# Substitutions in a nanobody against an SSCRP protein

The target was an SSCRP protein from leotiomyceta, or possibly one domain of it.

Target sequence: MKTFTITTSLALLVATISAAPSSKRQFDVSVTFNGADGASYFQAFPADDSVQPITNPLSVSSISSPGGGFCSFFGADGSETVVIGDETSIVAPPQVQVSGSCQTE

Starting nanobody, numbered sequentially rather than by an antibody scheme: QVQLVESGGGLVQAGGSLRLSCVVSGSVSSHNIHGWYRQAPGKQRELVAAITSGGKTAYVDSVKGRFTISKDNAKKTVYLQMNSLKPEDTADYFCNLNEGPSLSSKVWGQGTQVTVSS

Predicted structure:
């Protein structure tokens, strides 16, 4: 005689935010780096103007932001890219990116 | 070492104009991004406008159409022309320089105060 095992008492864990959110909450800007032939990667940048290294070796031809941030990027060959809000900016010539920072818009 | 000195701040009535200047001294790499930032009391510093070494500009939405960033390479000066000023533009304004390819070379000026009265 087999009893059906209750697999889940899914009490919804809405306790992900049990601590009071503070006014110091920082947004992450999820930036997409586009290369040739549909290749891409993304990296999150805290919107606090901190410098973040970029170590992905893909040669990047454009950079896209979903909005909410004001971001700057430098490439290994000297490219200078600024992306504000929900836009895509060209990296010319295409090159590996090595550092970036974002701030809230 | 690179140094940035801002000037041109002051008290102005709403609807007025100011031009901020940022004089750059020292050797600057050919690949750089200049920015104007502002910080109002009790707020985080925010980027207002940026200009690349190639002359491309970008602005936050709150200043588009009112502020213009420009540079004069011969005078080693970056400008922020601020028109149609509003009380909410009241802040300390800072010039910034980021040199590539590493952003570890971020340099800040000491700031110039802009106060817009209503």
């Amino acid at each position: 005689m087999k009893t059906f095992t209750i697999t889940t008492s899914l009490a919804l864990l809405v306790a992900t935010i049990s601590a009071a959110p503070s006014s110091k909450r920082q947004f992450d800007v999820s930036v997409t780096f586009n290369g040739a032939d549909g290749a891409s990667y993304f990296q999150a940048f805290p919107a606090d103007d901190s410098v973040q290294p970029i170590t992905n070796p893909l040669s990047v031809s454009s950079i896209s932001s979903p909005g909410g941030g004001f971001c700057s990027f430098f490439g290994a060959d000297g490219s200078e890219t600024v992306v504000i809000g929900d836009e895509t900016s060209i990296v010319a010539p295409p090159q590996v990116q090595v550092s970036g920072s974002c701030q809230t818009e | 070492q690179v140094q940035l000195v801002e000037s041109g701040g002051g008290l102005v009535q709403a609807g007025g104009s100011l031009r901020l200047s940022c004089v750059v001294s020292g050797s600057v790499s050919s690949h750089n991004i200049h920015g104007w930032y502002r910080q109002a009391p009790g707020k985080q510093r925010e980027l207002v406008a940026a200009i690349t070494s190639g002359g491309k500009t970008a602005y936050v939405d709150s200043v588009k159409g009112r502020f213009t960033i420009s540079k004069d390479n011969a005078k080693k000066t970056v400008y922020l022309q601020m028109n149609s000023l509003k009380p909410e533009d009241t802040a300390d304004y800072f010039c910034n320089l980021n040199e590539g390819p590493s952003l570890s070379s971020k340099v800040w000026g000491q700031g110039t105060q802009v106060t817009v009265s209503s």

Nothing was measured in the lab; every structure and outcome was a computed prediction.

## Trial 1: His31Pro

Binder His31, in CDR1, lay against target Gly78 and Glu80 and hydrogen-bonded to both. Following His31Pro, predicted binding was enhanced, and the variant became the working design.

Proline gave up the hydrogen bonds but still touched both residues and also reached target Phe74. Elsewhere, binder Tyr37 gained packing and a hydrogen bond with target Asp49. A more compact residue may have let the nanobody settle better.

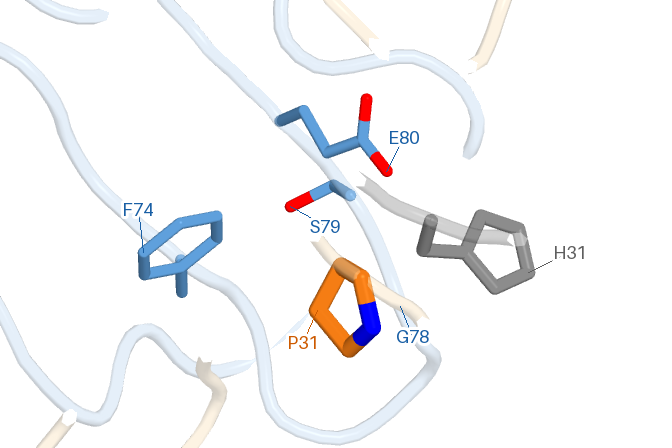
His31Pro (old side chain gray, new one orange) beside target Phe74, Gly78 and Glu80 (blue). Only one of the repeated predictions is pictured each time, with dashes for its possible hydrogen bonds; some don't hold up in repeat predictions, and the text doesn't count them.

## Trial 2: Pro101Ile, Leu103Phe, Ser104Leu

In the binder's CDR3, Pro101 touched target Val98 and made a backbone hydrogen bond to Ser99, Leu103 met target Pro53, and Ser104 met target Phe74. With Pro101Ile, Leu103Phe and Ser104Leu in place, modelled binding was weaker than for the working design, which was retained.

Ile101 kept only the Val98 contact, Phe103 met target Val51, and Leu104 had no stable partner. Binder residues 52 and 54 gained hydrogen bonds to target Glu80, while binder Lys106 lost its bond to the target Asp49 backbone. No single substitution could be blamed.

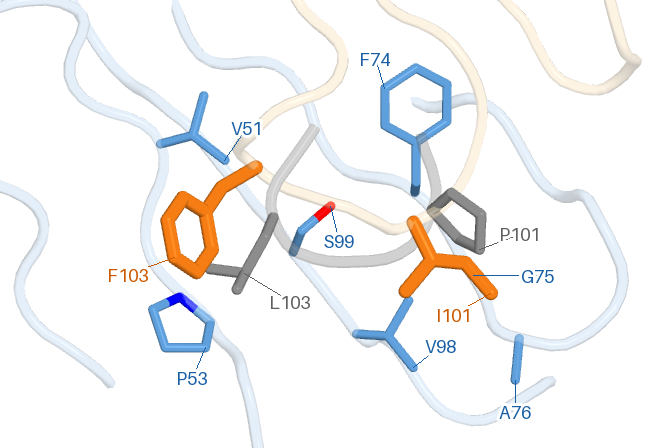
Pro101Ile and Leu103Phe near target Val51, Pro53, Val98 and Ser99.

## Trial 3: Thr52Asn

Binder Thr52, in CDR2, rested against target Glu80. Swapping in Thr52Asn left a far weaker predicted binder, and it was discarded.

The variant could not be placed reliably on the target. Asparagine lacks threonine's methyl group and branching near the backbone, which may have shaped the fit around Glu80.

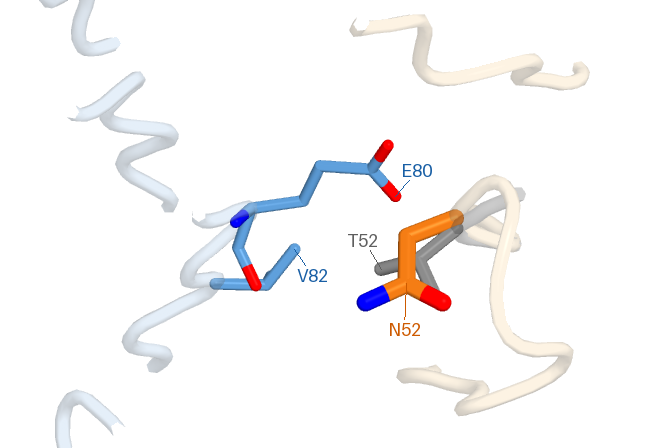
Thr52Asn, overlaid on the earlier design's pose, with target Glu80 and Val82.

## Trial 4: Thr52Tyr, Pro101Ser, Ser104Phe

This trial combined Thr52Tyr in CDR2 with Pro101Ser and Ser104Phe in CDR3. Thr52 had touched target Glu80, Pro101 target Val98 and Ser99, and Ser104 target Phe74. Predicted affinity worsened sharply, and none was kept.

No dependable binding arrangement emerged. Tyrosine might have crowded Glu80, but its effect could not be separated from the CDR3 changes.

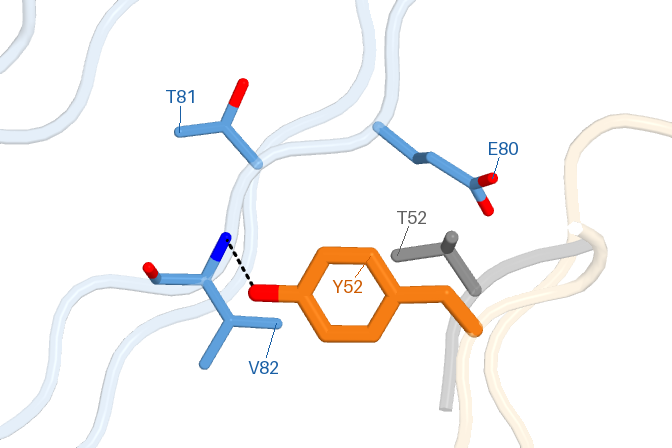
Thr52Tyr beside target Glu80, Thr81 and Val82.

## Trial 5: Tyr59Glu, Asn98Phe, Ser102Glu

Binder Tyr59, in CDR2, grazed target Phe70 and Ile84. In CDR3, Asn98 lay against target Phe74, and Ser102 brushed target Val98 and Ser99. Following Tyr59Glu, Asn98Phe and Ser102Glu, computed binding was enhanced, and all three entered the working design.

Phe98 spread across target Val51, Ser72, Phe74 and Ser101, while both glutamates stayed at the margins. Binder Ile33 lost contact with target Glu80, as did binder Ala58 with target Val82. The ring's broader coverage plausibly helped, although no substitution was tested alone.

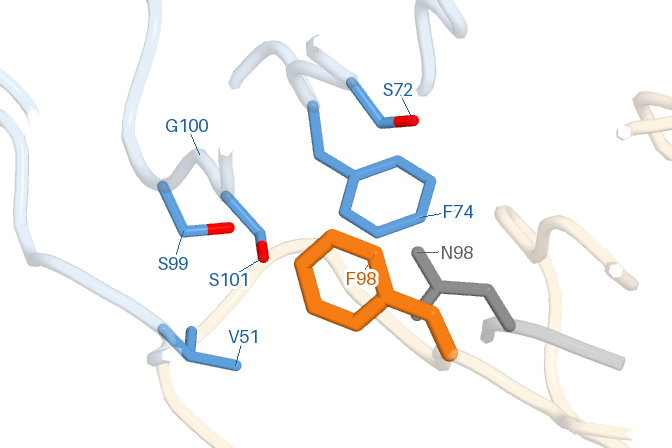
Asn98Phe among target Val51, Ser72, Phe74 and Ser101.

## Trial 6: Ile33Ala

Binder Ile33, in CDR1, leaned on target Phe74. With Ile33Ala in place, predicted binding was much weaker than for the working design, so isoleucine stayed.

The nanobody's placement became uncertain. Alanine was probably too short to cover the aromatic ring with nonpolar surface as isoleucine had.

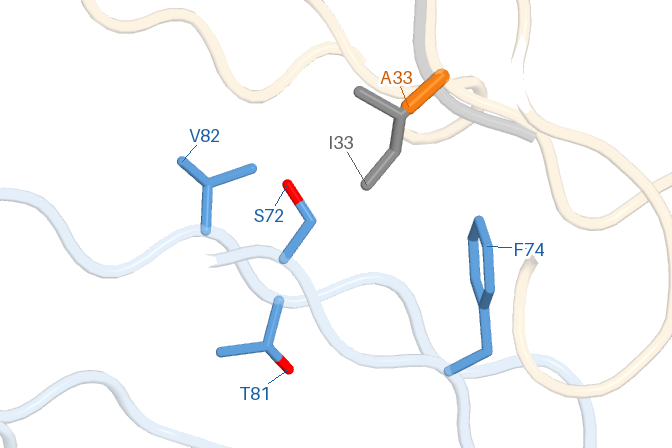
Ile33Ala, superimposed on the earlier pose, with target Ser72, Phe74 and Val82.

## Trial 7: Phe98Glu

Binder Phe98 covered target Val51, Ser72, Phe74 and Ser101. Swapping in Phe98Glu left a much weaker binder in the prediction, and phenylalanine was kept.

There was no trustworthy complex to inspect. Burying a carboxylate on this uncharged, partly hydrophobic patch would likely cost hydration with little in return.

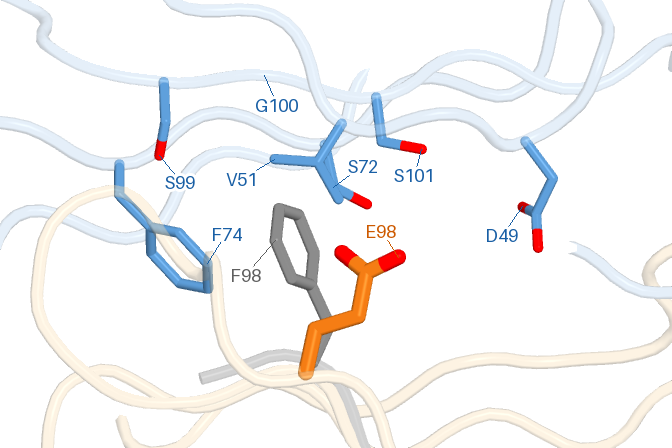
Phe98Glu, laid onto the earlier pose, with target Asp49, Val51 and Phe74.

## Trial 8: Phe98Arg

Phe98Arg replaced the same binder ring, next to target Val51 and Phe74, with a positively charged side chain. Computed affinity worsened greatly, and the substitution was dropped.

The complex was again poorly defined. Losses with both charges suggested a preference for a nonpolar ring, even with acidic target Asp49 nearby.

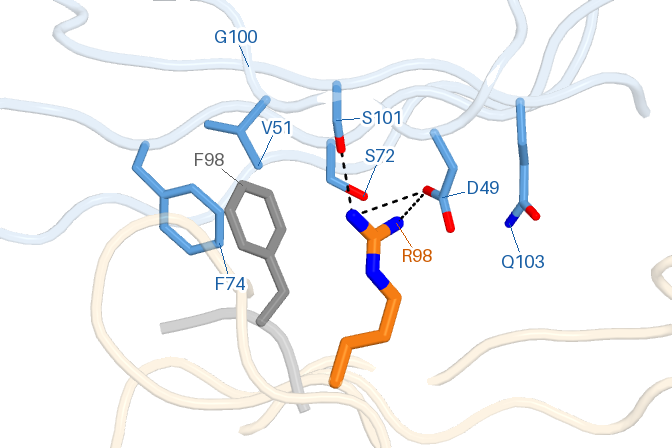
Phe98Arg near target Asp49, Val51, Phe74 and Gln103.

## Trial 9: Phe98Val

Here binder Phe98, spanning the patch around target Phe74, became a smaller nonpolar residue. Following Phe98Val, predicted binding was greatly reduced, and the working design stood.

No clear docking position was found. Hydrophobicity alone seemed insufficient, perhaps because valine lacks the ring's reach and flat face.

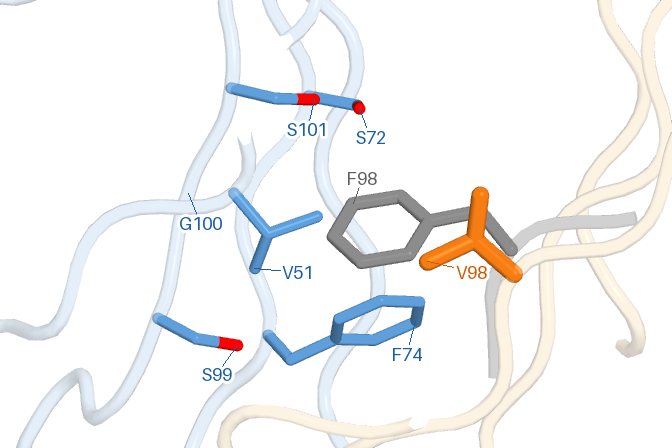
Phe98Val with target Val51, Ser72, Phe74 and Ser101.

## Trial 10: Asn32Tyr

Binder Asn32, in CDR1, hydrogen-bonded through its backbone to target Glu80. With Asn32Tyr in place, modelled binding was far weaker than for the working design, and asparagine remained.

Tyr32 only skimmed target Phe74 and Glu80, without the hydrogen bond, and binder Val60 lost contact with target Ile84. The bulky ring may have displaced the loop, since even a backbone bond can depend on its side chain.

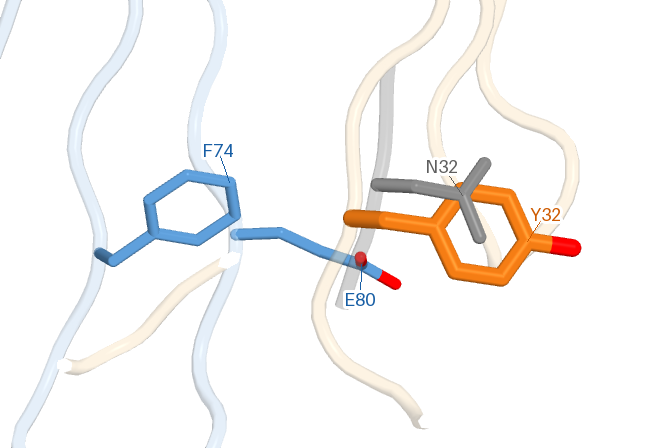
Asn32Tyr beside target Phe74 and Glu80.

## Trial 11: Ser104Leu

Binder Ser104, in CDR3, now made only glancing contact with target Val51. Swapping in Ser104Leu left a weaker predicted binder, which was set aside.

Leucine packed against target Val51 and Pro53, but binder Leu103 lost target Val51 and Gln52, and binder Val60 lost target Ile84. As possibly in trial 2, extra bulk may have disturbed the loop, outweighing any new packing.

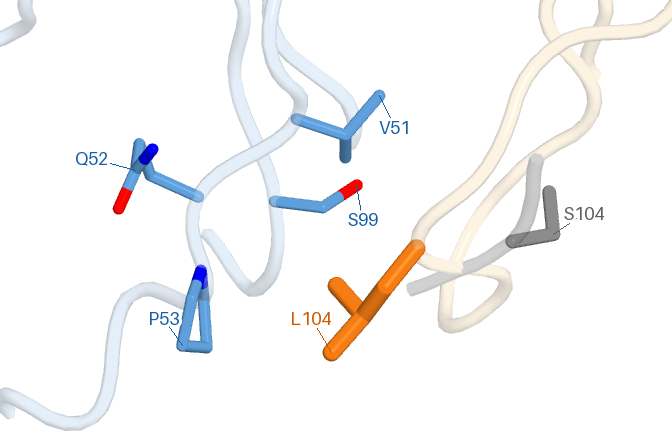
Ser104Leu near target Val51, Gln52 and Pro53.

## Trial 12: Glu102Ala

Glu102Ala shortened a CDR3 residue that only brushed target Val98 and Ser99. Expected affinity worsened steeply, so glutamate was retained.

The variant had no reliable placement, and such light contacts did not explain the loss. An indirect effect on loop shape or charge was possible.

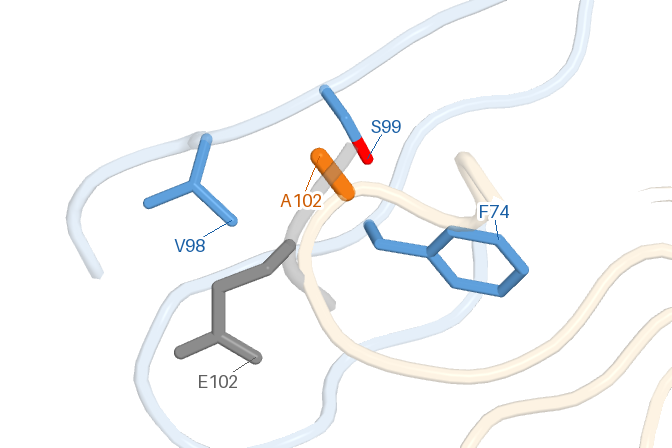
Glu102Ala, overlaid on the earlier pose, with target Phe74, Val98 and Ser99.

## Trial 13: Thr52Phe

Binder Thr52 still sat against target Glu80. Following Thr52Phe, computed binding was greatly reduced, and the substitution was rejected.

The prediction did not settle on a complex. Together with the asparagine and tyrosine variants, this suggested a site suited to threonine's small, branched shape.

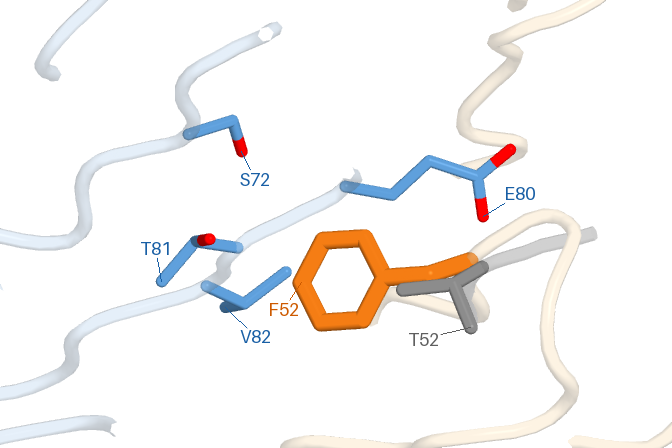
Thr52Phe, superimposed on the earlier pose, with target Glu80, Thr81 and Val82.

## Trial 14: Pro31Leu

Binder Pro31 touched target Phe74, Gly78 and Glu80. With Pro31Leu in place, predicted binding was much weaker than for the working design, and leucine was not adopted.

Leucine kept the same partners, but binder Leu47, Ala58 and Val60 lost packing against target Gln103, Phe70 and Ile84, respectively. The larger side chain may have tilted the nanobody, loosening distant contacts.

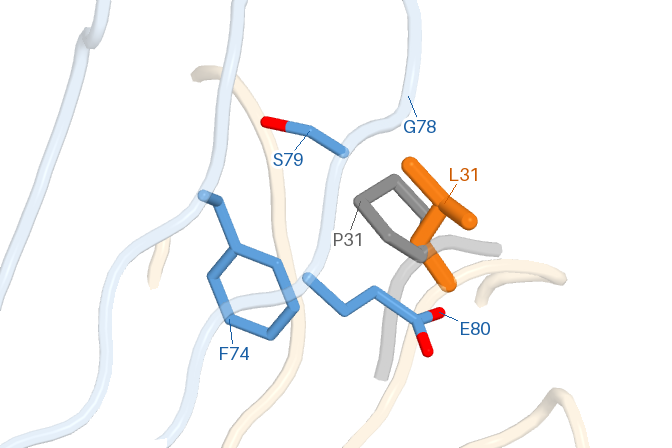
Pro31Leu beside target Phe74, Gly78 and Glu80.

## Trial 15: Pro31Ser

Binder Pro31, lying against target Phe74, Gly78 and Glu80, was next changed to serine. Swapping in Pro31Ser left a stronger predicted binder, which became the working design.

Serine touched only Phe74, but binder Ile33 gained target Glu80 and Val82, and binder Phe98 gained target Gly100. Binder Leu103 lost target Val51 and Gln52. Given the histidine, proline and leucine results, a small residue here probably let other side chains approach more closely.

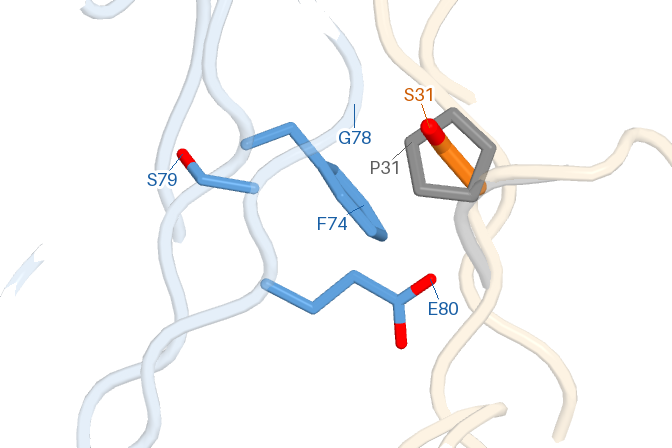
Pro31Ser beside target Phe74, Gly78 and Glu80.

## Trial 16: Phe98Arg

Phe98Arg was repeated in the Ser31 design, where the binder's ring contacted target Val51, Ser72, Phe74, Gly100 and Ser101. Modelled affinity worsened sharply, and phenylalanine stayed.

The binding geometry was again uncertain. The likely mismatch between a charged group and this patch persisted despite the CDR1 change.

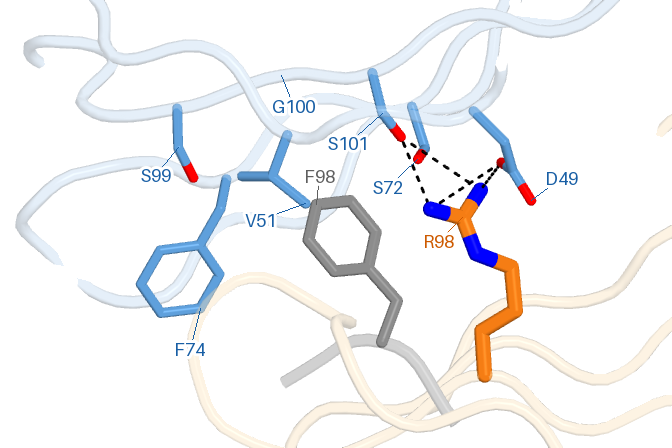
Phe98Arg among target Asp49, Val51, Phe74 and Gly100.

## Trial 17: Asn32Asp

Binder Asn32 still made its backbone hydrogen bond to target Glu80. Following Asn32Asp, predicted binding was greatly reduced, and the working design was unchanged.

No credible complex resulted. Aspartate is nearly the same size as asparagine, so repulsion from Glu80 or altered hydrogen bonding within the loop seemed likelier than crowding.

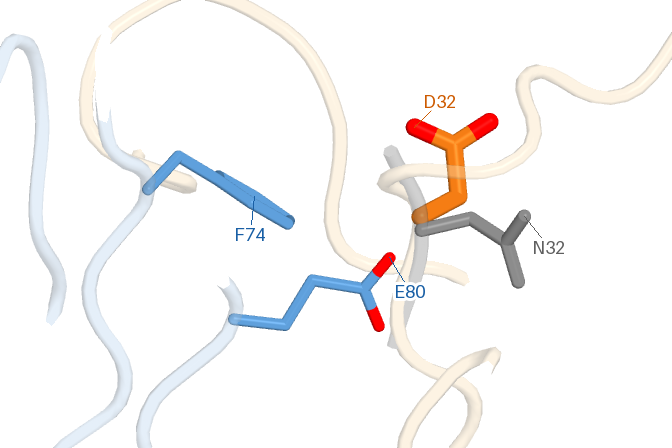
Asn32Asp near target Phe74 and Glu80.

## The final design

The best design came from trial 15 and differed from the start by His31Ser, Tyr59Glu, Asn98Phe and Ser102Glu. It was predicted to bind far better than the starting nanobody, with a confidently modelled interface.

Final sequence: QVQLVESGGGLVQAGGSLRLSCVVSGSVSSSNIHGWYRQAPGKQRELVAAITSGGKTAEVDSVKGRFTISKDNAKKTVYLQMNSLKPEDTADYFCNLFEGPELSSKVWGQGTQVTVSS

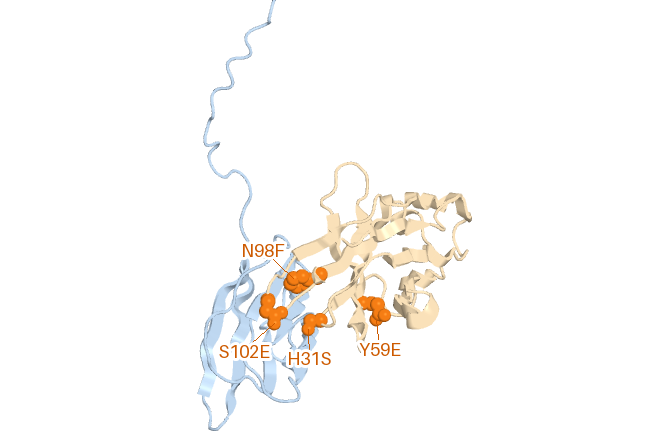
The final complex, with the target pale blue, the binder pale orange and side chains that differ from the start as orange spheres.

## What this target wants from a binder

The predictions favored nonpolar cover over target Phe74 and its neighbors, supplied by an aromatic ring at binder position 98 and isoleucine at 33. Around target Glu80, they favored a small serine at binder position 31, neutral asparagine at 32 and compact threonine at 52. In CDR3, glutamate was preferred to alanine at 102, and serine to leucine at 104.

Other contacts were present but never tested by substitution. Binder Tyr37 hydrogen-bonded to target Asp49, binder Lys106 formed a salt bridge with it, and binder Ser53 hydrogen-bonded to target Glu80. Nonpolar binder residues Leu47, Ala50, Ala58 and Val60 gathered around target Phe70.

In the binder, the predictions disfavored charge or valine at 98, alanine at 33, leucine at 31, tyrosine or aspartate at 32, and asparagine or an aromatic ring at 52.